The binder covers a patch of elongation factor P made mostly of β-strands and the loops beside them, where aromatic and aliphatic side chains lie among polar ones. The starting design is a 68-residue minibinder with an N-terminal loop and three helices.

Target sequence: MAIDTSQFRNGLKLEIDSQPFAITYFQHVKPGKGGAFVRTKLKNLLNGKTVDRTFRSGEKLKEADIEENSMQYLYQDATGRIFMDSQSFDQIPIGDDVLGRAVDFLLENMEVGVLFWKGSPVNIQLPNHIDARVTQSDPGVKGDTSSGATKPATLETGATLNVPLFIEEGDLIRVDTRNGEYSERVSK

Starting binder: QPPPGAFFSKENARLFAALSRQLGLSREDKKFLYELMVELAEEKAARGDRSPLDAERLIEALERYRRQ

Here is the predicted structure of the unmutated complex.
Amino acid sequence: MAIDTSQFRNGLKLEIDSQPFAITYFQHVKPGKGGAFVRTKLKNLLNGKTVDRTFRSGEKLKEADIEENSMQYLYQDATGRIFMDSQSFDQIPIGDDVLGRAVDFLLENMEVGVLFWKGSPVNIQLPNHIDARVTQSDPGVKGDTSSGATKPATLETGATLNVPLFIEEGDLIRVDTRNGEYSERVSK
Amino acid sequence: QPPPGAFFSKENARLFAALSRQLGLSREDKKFLYELMVELAEEKAARGDRSPLDAERLIEALERYRRQ
Repeated sequence: MAIDTSQFRNGLKLEIDSQPFAITYFQHVKPGKGGAFVRTKLKNLLNGKTVDRTFRSGEKLKEADIEENSMQYLYQDATGRIFMDSQSFDQIPIGDDVLGRAVDFLLENMEVGVLFWKGSPVNIQLPNHIDARVTQSDPGVKGDTSSGATKPATLETGATLNVPLFIEEGDLIRVDTRNGEYSERVSK
Repeated sequence: QPPPGAFFSKENARLFAALSRQLGLSREDKKFLYELMVELAEEKAARGDRSPLDAERLIEALERYRRQ
């Protein structure tokens, strides 16, 4: 769908150089001499990186065919990790190339956002926090009262992160999915 | 909507997908089946039973629903 710079808004999805972007910032500029232009910050929806781009005022652009669906993670099989659309109940596989590091934080039956471009999944959005069981971690050093000491732990999701020494196998811990870091113990 | 989480096992999710495909379920039929399966799984879990749901029972319930 064709649009121009007068239609710019934050969150507008554009296809530029065969890649989907979202506008995160824009500013119309009318200089004293020369033509008017629009400065933008664009988030690449495939890799999450932001770039700066300037367009001539009135420049024609292609709106990206982007949909965002709520989906539930069900299980993994030979075709990939299987997700179910919360509205249609259709199940689809999503490959690890699309999921990236999100695979480390997927829990069965977890609800996630999935970004589709031209009908194919291209990105996934996790809840900011998850609660996951520790499946492996060595005991802490006995008598250590240091509040800054940490040790590696493995979660039921397969993720590895550093946790406080008081964390034990079987504990339920809260993890920030944005940076992969321990947040707190939820329960023993 | 009942929460999808604690009672919808891997085996039940696969059963849902298999029934949906084999019977050519519409979105409305899939919604009915999903909600039924969650309810039955919660009932079983409340009595400590984590075994998979019975495909024959689900098919019978679904066929009765589709006739309406």

The binder's first helix lies against target L74, Y75, M84 and F89, and its second meets target M84, S88, F89 and D90. Every structure here, like every gain, loss or tie, is a computational estimate rather than a measurement. Each candidate is compared with the parent sequence, the best design so far. Swaps always refer to binder residues.

## Candidate 1: positions 4 and 13

P4→S changes a loop proline that grazes target Q72 and N109, and A13→T changes a first-helix alanine packed against target L74 and Y75. Predicted affinity is far lower. The model cannot place this binder reliably, so its new contacts are unknown. Threonine's branched side chain may crowd the space alanine fills, though the loop swap could contribute.

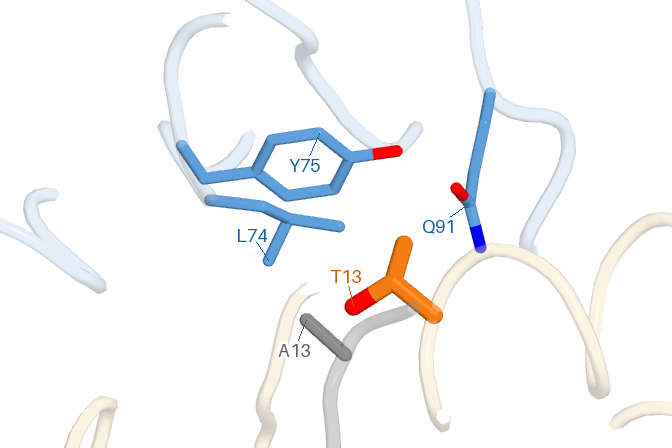
A13→T beside target L74, Y75 and Q91, with the old side chain gray, the new one orange and target residues blue. Here and below, any dashes link polar atoms that lie close in one sampled model; only those that persist from model to model count as bonds in the text.

## Candidate 2: positions 4, 16 and 17

P4→D comes with F16→Q and A17→I in the first helix. F16 rests on target M84 and F89, while A17 just reaches target Q91. The candidate ranks worse, again without a dependable binding arrangement. Losing a ring beside hydrophobic target residues is one possible cause, but the three swaps cannot be separated.

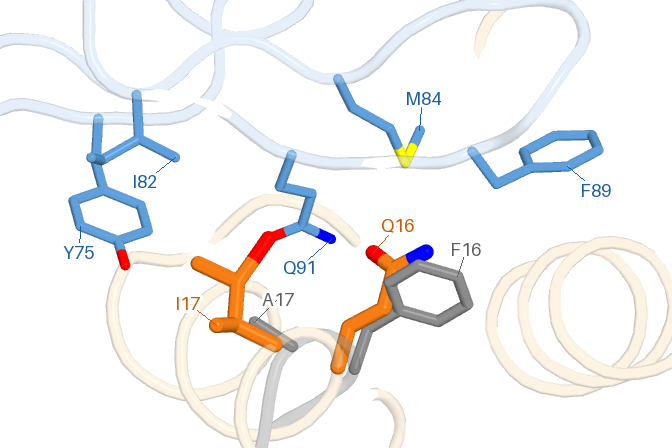
F16→Q and A17→I with target Y75, I82, M84, F89 and Q91.

## Candidate 3: positions 4, 14 and 31

Alongside P4→L, R14→I replaces a first-helix arginine lying on target Y75, and K31→L replaces a second-helix lysine lying on target F89. Computed binding is about level. L4 makes no lasting contact, while I14 and L31 keep their predecessors' partners. Arginine and lysine have long hydrocarbon stems, which probably supply packing that these uncharged side chains can match.

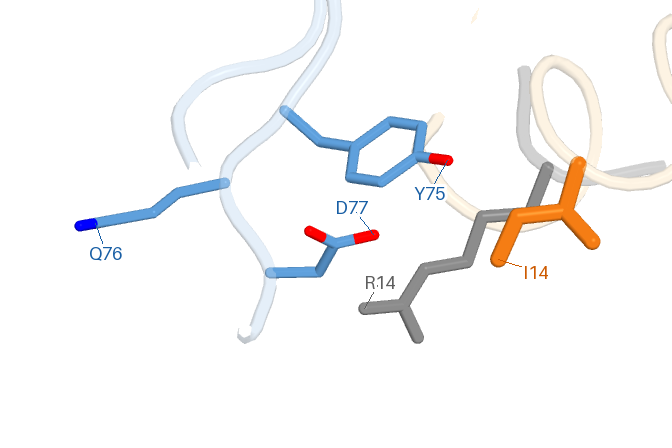
R14→I with target Y75, Q76 and D77.

## Candidate 4: positions 8, 22 and 63

F8→L alters a loop residue whose backbone hydrogen-bonds to target N109. Q22→E and E63→A, in the first and third helices, alter residues with no steady hold on the target. The ranking hardly moves. L8 only brushes N109, while binder R14 gains a salt bridge to target D77 and binder Y34 a hydrogen bond to target Q72. These changes may offset one another, or each may matter little.

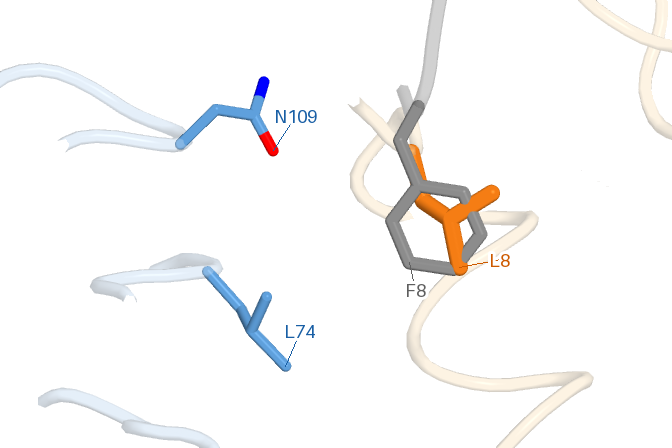
F8→L with target L74 and N109.

## Candidate 5: position 14

R14→Q is made alone, replacing the arginine that lies on target Y75. Predicted affinity is higher, and this becomes the parent sequence. Q14 still lies on Y75, so the contacts do not explain the gain. A shorter, neutral, polar side chain may suit this spot better; charge removal alone is a doubtful explanation, since the isoleucine candidate only tied.

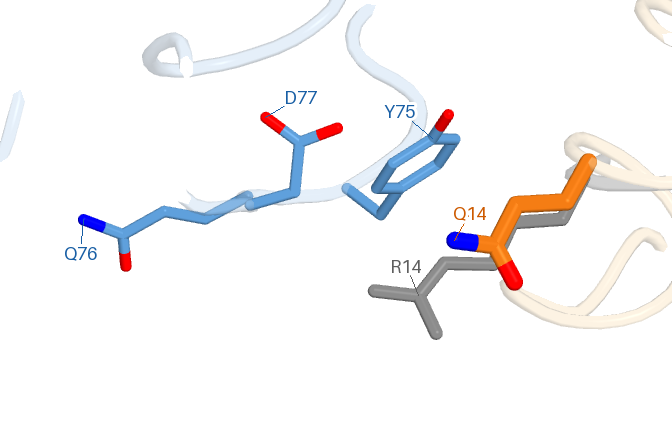
R14→Q with target Y75, Q76 and D77.

## Candidate 6: positions 8, 10 and 34

The swaps are F8→I, K10→R and Y34→F. In the parent, F8 grazes target L74 and N109, first-helix K10 packs against target Y75, and second-helix Y34 sits on target M84 and F89. Computed binding is essentially unchanged. R10 stays on Y75 and adds a salt bridge to target E108, and F34 retains the tyrosine's packing. The backbones of binder I8 and A6 hydrogen-bond to target N109 and Q72, respectively. Extra polar contacts need not bring a predicted gain, perhaps because exposed groups already interact well with water.

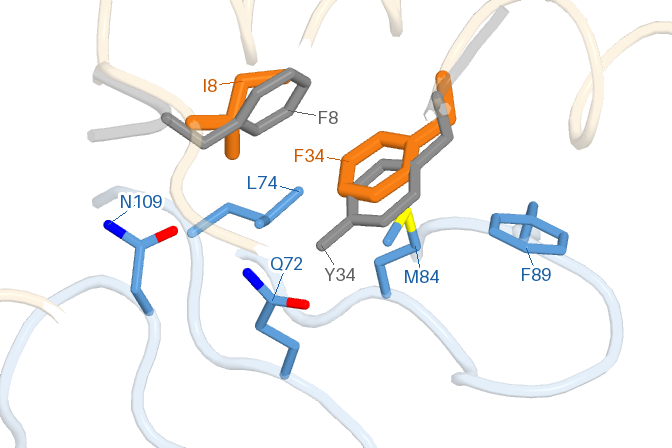
Y34→F and F8→I with target Q72, L74, M84, F89 and N109.

## Candidate 7: positions 1, 4 and 16

Q1→E and P4→M change the loop, where Q1 skims target D131 and P4 has no stable contact in this parent. F16→Y adds a hydroxyl to the ring on target M84 and F89. The result is a large predicted loss. E1 loses touch with the target, M4 brushes Q72 and N109, and Y16 keeps M84 but leaves F89. The longer side chain may fit poorly, although a new negative charge near D131 could also be responsible.

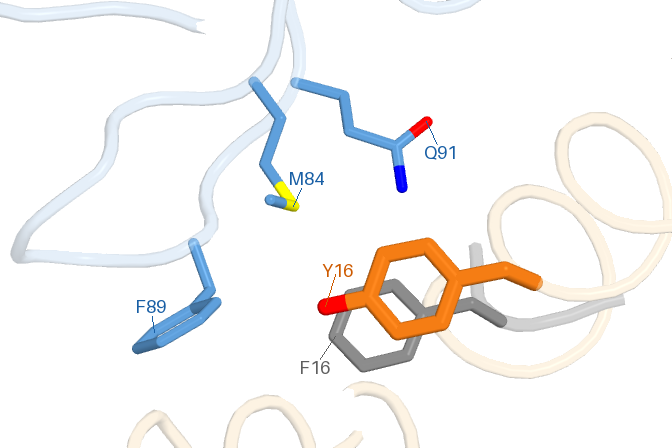
F16→Y with target M84, F89 and Q91.

## Candidate 8: positions 5 and 17

G5→T replaces a loop glycine with no regular target partner, and A17→E lengthens the residue that just reaches target Q91. Computed binding goes up, and both swaps enter the parent sequence. T5 remains off the target, whereas E17 now packs against Q91. Glutamate's reach and polar tip plausibly suit that glutamine, but threonine could also help by restricting the loop's flexibility.

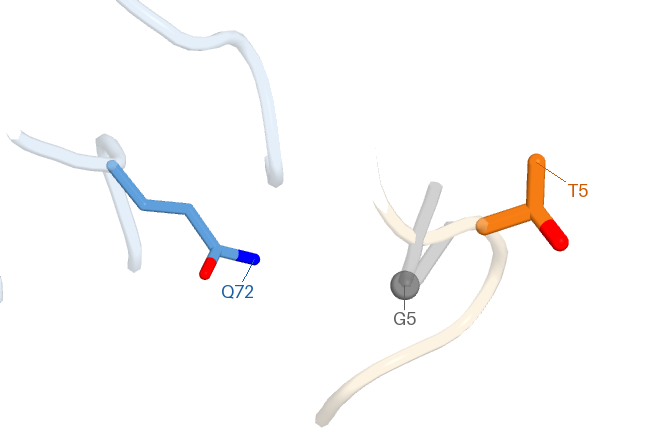
G5→T with target Q72.

## Candidate 9: positions 10 and 34

K10→V shortens a side chain on target Y75. Y34→M replaces the tyrosine that packs on target M84 and F89 and, in this parent, hydrogen-bonds to target Q72. This candidate ranks far worse. Both new residues keep their packing partners, but the hydrogen bond disappears, the binder shifts, and its F8 settles against target Q72, L74 and M84. Flexible methionine may position the binder less well than a ring does, and valine, which favors helices less than lysine, may add to the cost.

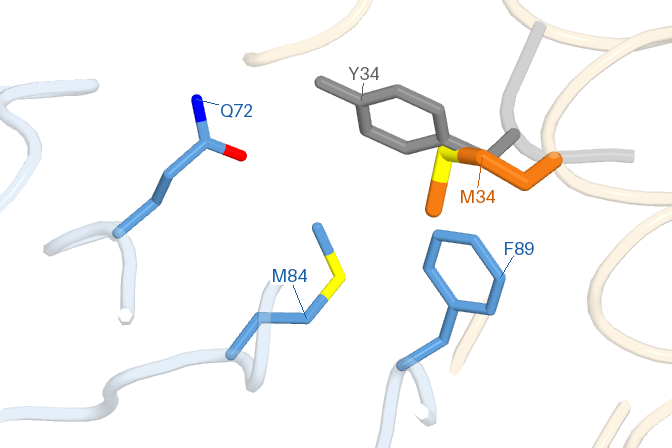
Y34→M with target Q72, M84 and F89.

## Candidate 10: positions 7 and 16

F7→L changes a loop residue in light contact with target Q72 and N109, while F16→V shrinks the side chain on target M84 and F89. Computed binding goes down sharply. L7 has no steady partner, and V16 merely grazes target Q91. Binder A13 also loses target L74, and binder Y34 loses its hydrogen bond to Q72. The spread of these losses suggests that the helices sit differently, perhaps because short, branched valine is a poor shape here.

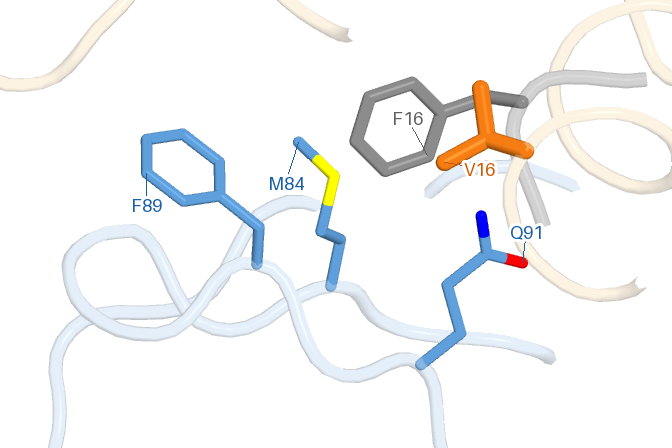
F16→V with target M84, F89 and Q91.

## Candidate 11: positions 4, 6 and 34

P4→A and A6→E change loop residues that skim target N109, with P4 also near target E111. Y34→F removes the hydroxyl from the tyrosine hydrogen-bonded to target Q72. Predicted affinity is lower. A4 still brushes N109, E6 loses contact, and binder F8 moves onto target L74 and M84. F34 keeps M84 and F89 but cannot make the hydrogen bond. That could explain the contrast with candidate 6, whose parent lacked this bond, although the accompanying swaps differ too.

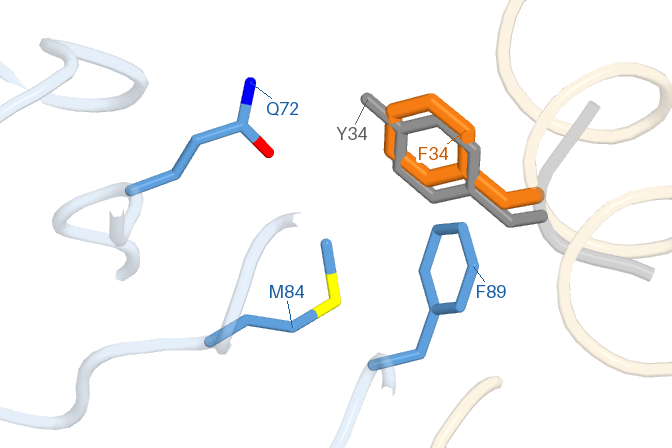
Y34→F with target Q72, M84 and F89.

## Candidate 12: positions 10 and 13

K10→A trims the lysine on target Y75. A13→S adds a hydroxyl to the alanine on target L74 and Y75, whose backbone hydrogen-bonds to target Q91 in this parent. The pair brings a predicted loss. All these contacts survive, so they offer no direct explanation. Alanine may cover less of Y75 than lysine does, or serine's hydroxyl may be unwelcome against a largely nonpolar surface.

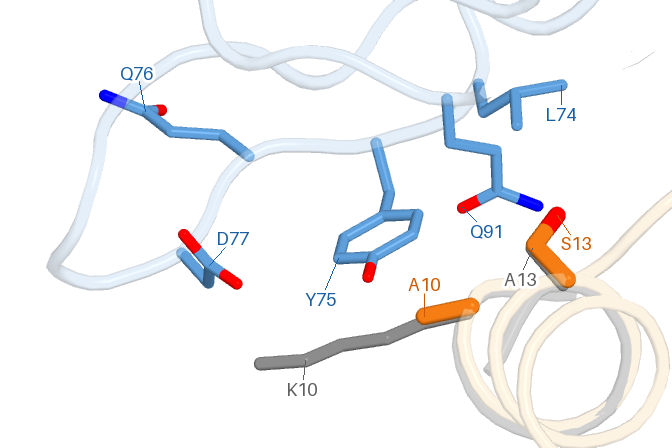
A13→S and K10→A with target L74, Y75, Q76, D77 and Q91.

## Candidate 13: positions 7 and 14

F7→G and Q14→G remove side chains that, respectively, graze target Q72 and N109 and lie on target Y75. The design ranks worse. G7 only brushes N109, G14 leaves Y75, and binder E17 no longer packs against target Q91. Glycine offers little packing surface and tends to destabilize helices, so the first helix may be held less firmly.

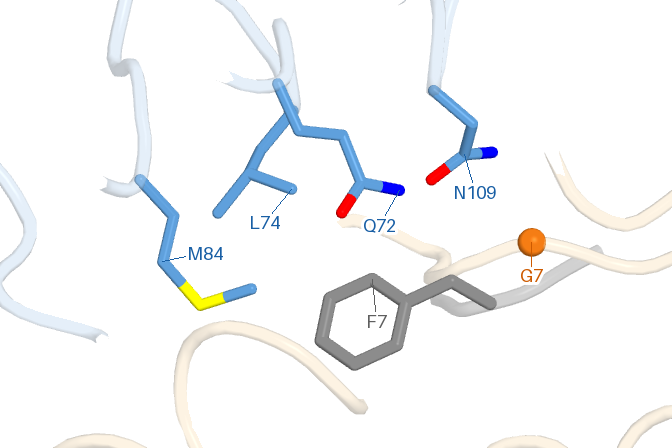
F7→G with target Q72, L74, M84 and N109.

## Candidate 14: positions 8, 13 and 14

F8→Q replaces a residue barely reaching target N109. A13→I and Q14→W enlarge neighbors on target Y75, with A13 also contacting target L74 and Q91. Predicted affinity is much lower. Q8 loses contact, and W14 only skims Y75. I13 keeps its packing but loses the backbone hydrogen bond to Q91. Binder F16 leaves target M84, while binder T5 comes to rest on N109. The added bulk may push the first helix out of position.

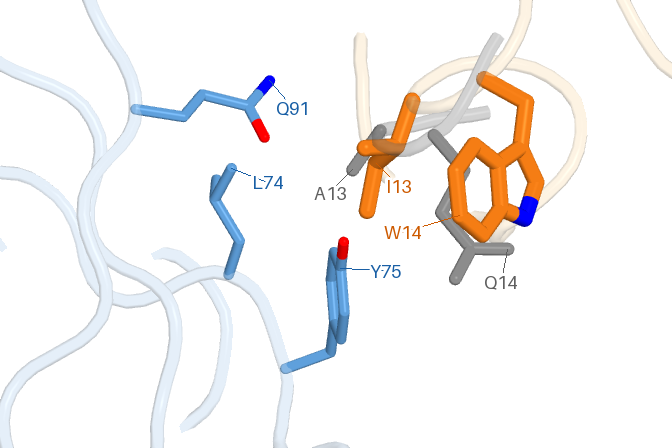
A13→I and Q14→W with target L74, Y75 and Q91.

## Candidate 15: position 31

K31→E, made alone, reverses the charge of the lysine on target F89. Computed binding stays about the same. E31 also lies on F89. Together with the earlier leucine candidate, this suggests that the contact uses the side chain's hydrocarbon portion and cares little about its tip.

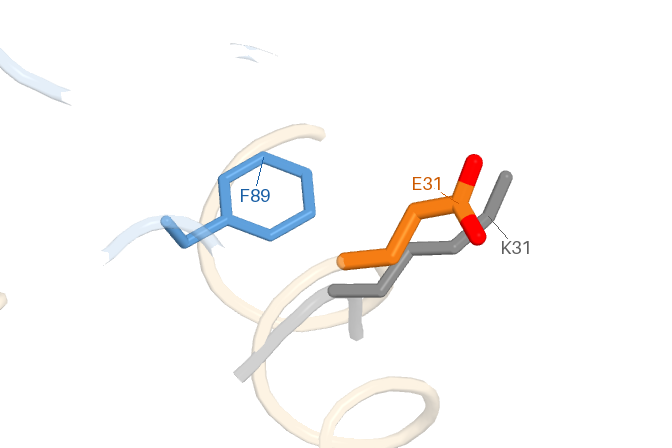
K31→E with target F89.

## Candidate 16: positions 16, 22 and 44

F16→H replaces the ring on target M84 and F89 with a smaller, more polar one. Q22→E and K44→M, in the first and second helices, change residues without steady target contacts. There is a predicted gain, and all three swaps are kept. H16 only lightly touches target F89 and Q91, and E22 and M44 stay off the target, so the contacts do not account for the improvement. Histidine may offer a useful combination of flat shape and polarity, or the other swaps may help the binder's own structure.

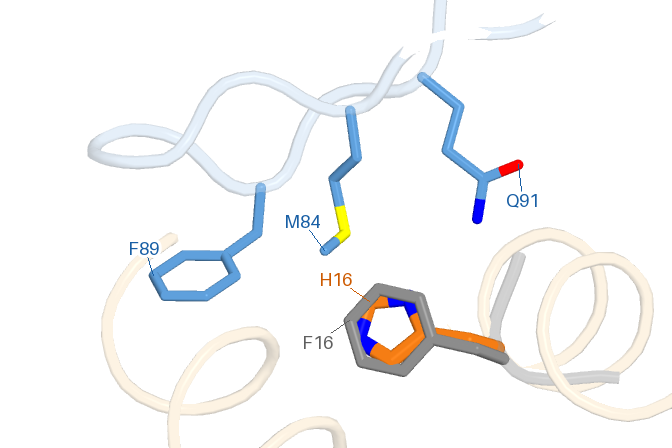
F16→H with target M84, F89 and Q91.

## The resulting design

Candidate 16 is the overall best. It carries G5→T, R14→Q, F16→H, A17→E, Q22→E and K44→M, ranks far better than the start, and has a confidently predicted interface.

Final binder: QPPPTAFFSKENAQLHEALSRELGLSREDKKFLYELMVELAEEMAARGDRSPLDAERLIEALERYRRQ

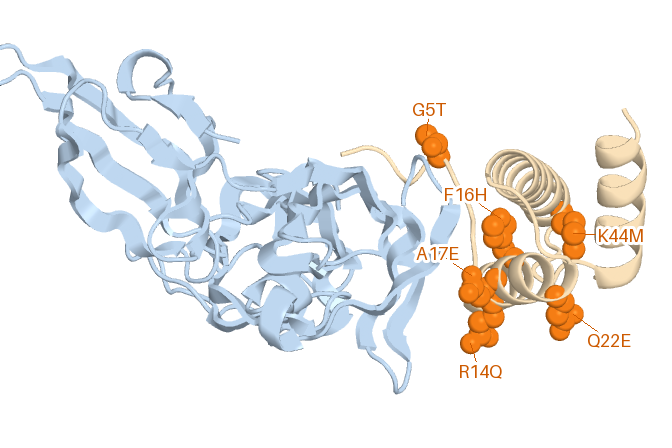
The whole final complex, with the target pale blue, the binder pale orange and side chains that differ from the start as orange spheres.

## What the predictions favor

On the binder's first helix, positions 10, 13 and 14 cover target Y75. The predictions favor a long side chain at 10, lysine or arginine, and alanine at 13, which also meets target L74 and hydrogen-bonds through its backbone to Q91. Candidates with valine or alanine at 10, or anything larger than alanine at 13, rank worse, though always with other swaps present. Glutamine at 14 is the only gain isolated to one swap; glycine and tryptophan there accompany predicted losses.

Glutamate at binder position 17 reaches target Q91 and belongs to a favored pair. At 16, the predictions support histidine or phenylalanine over glutamine, tyrosine or valine, again without isolating the position. Close packing there is evidently not essential.

On the second helix, the predictions favor tyrosine at 34, with its ring on target M84 and F89 and its hydroxyl available to Q72; methionine looks best avoided. Position 31 accepts positive, negative or nonpolar side chains against F89. Binder R27 lies on target S88, and binder K30 packs against F89 while forming a salt bridge with D90. Neither is varied, so their side-chain requirements remain untested.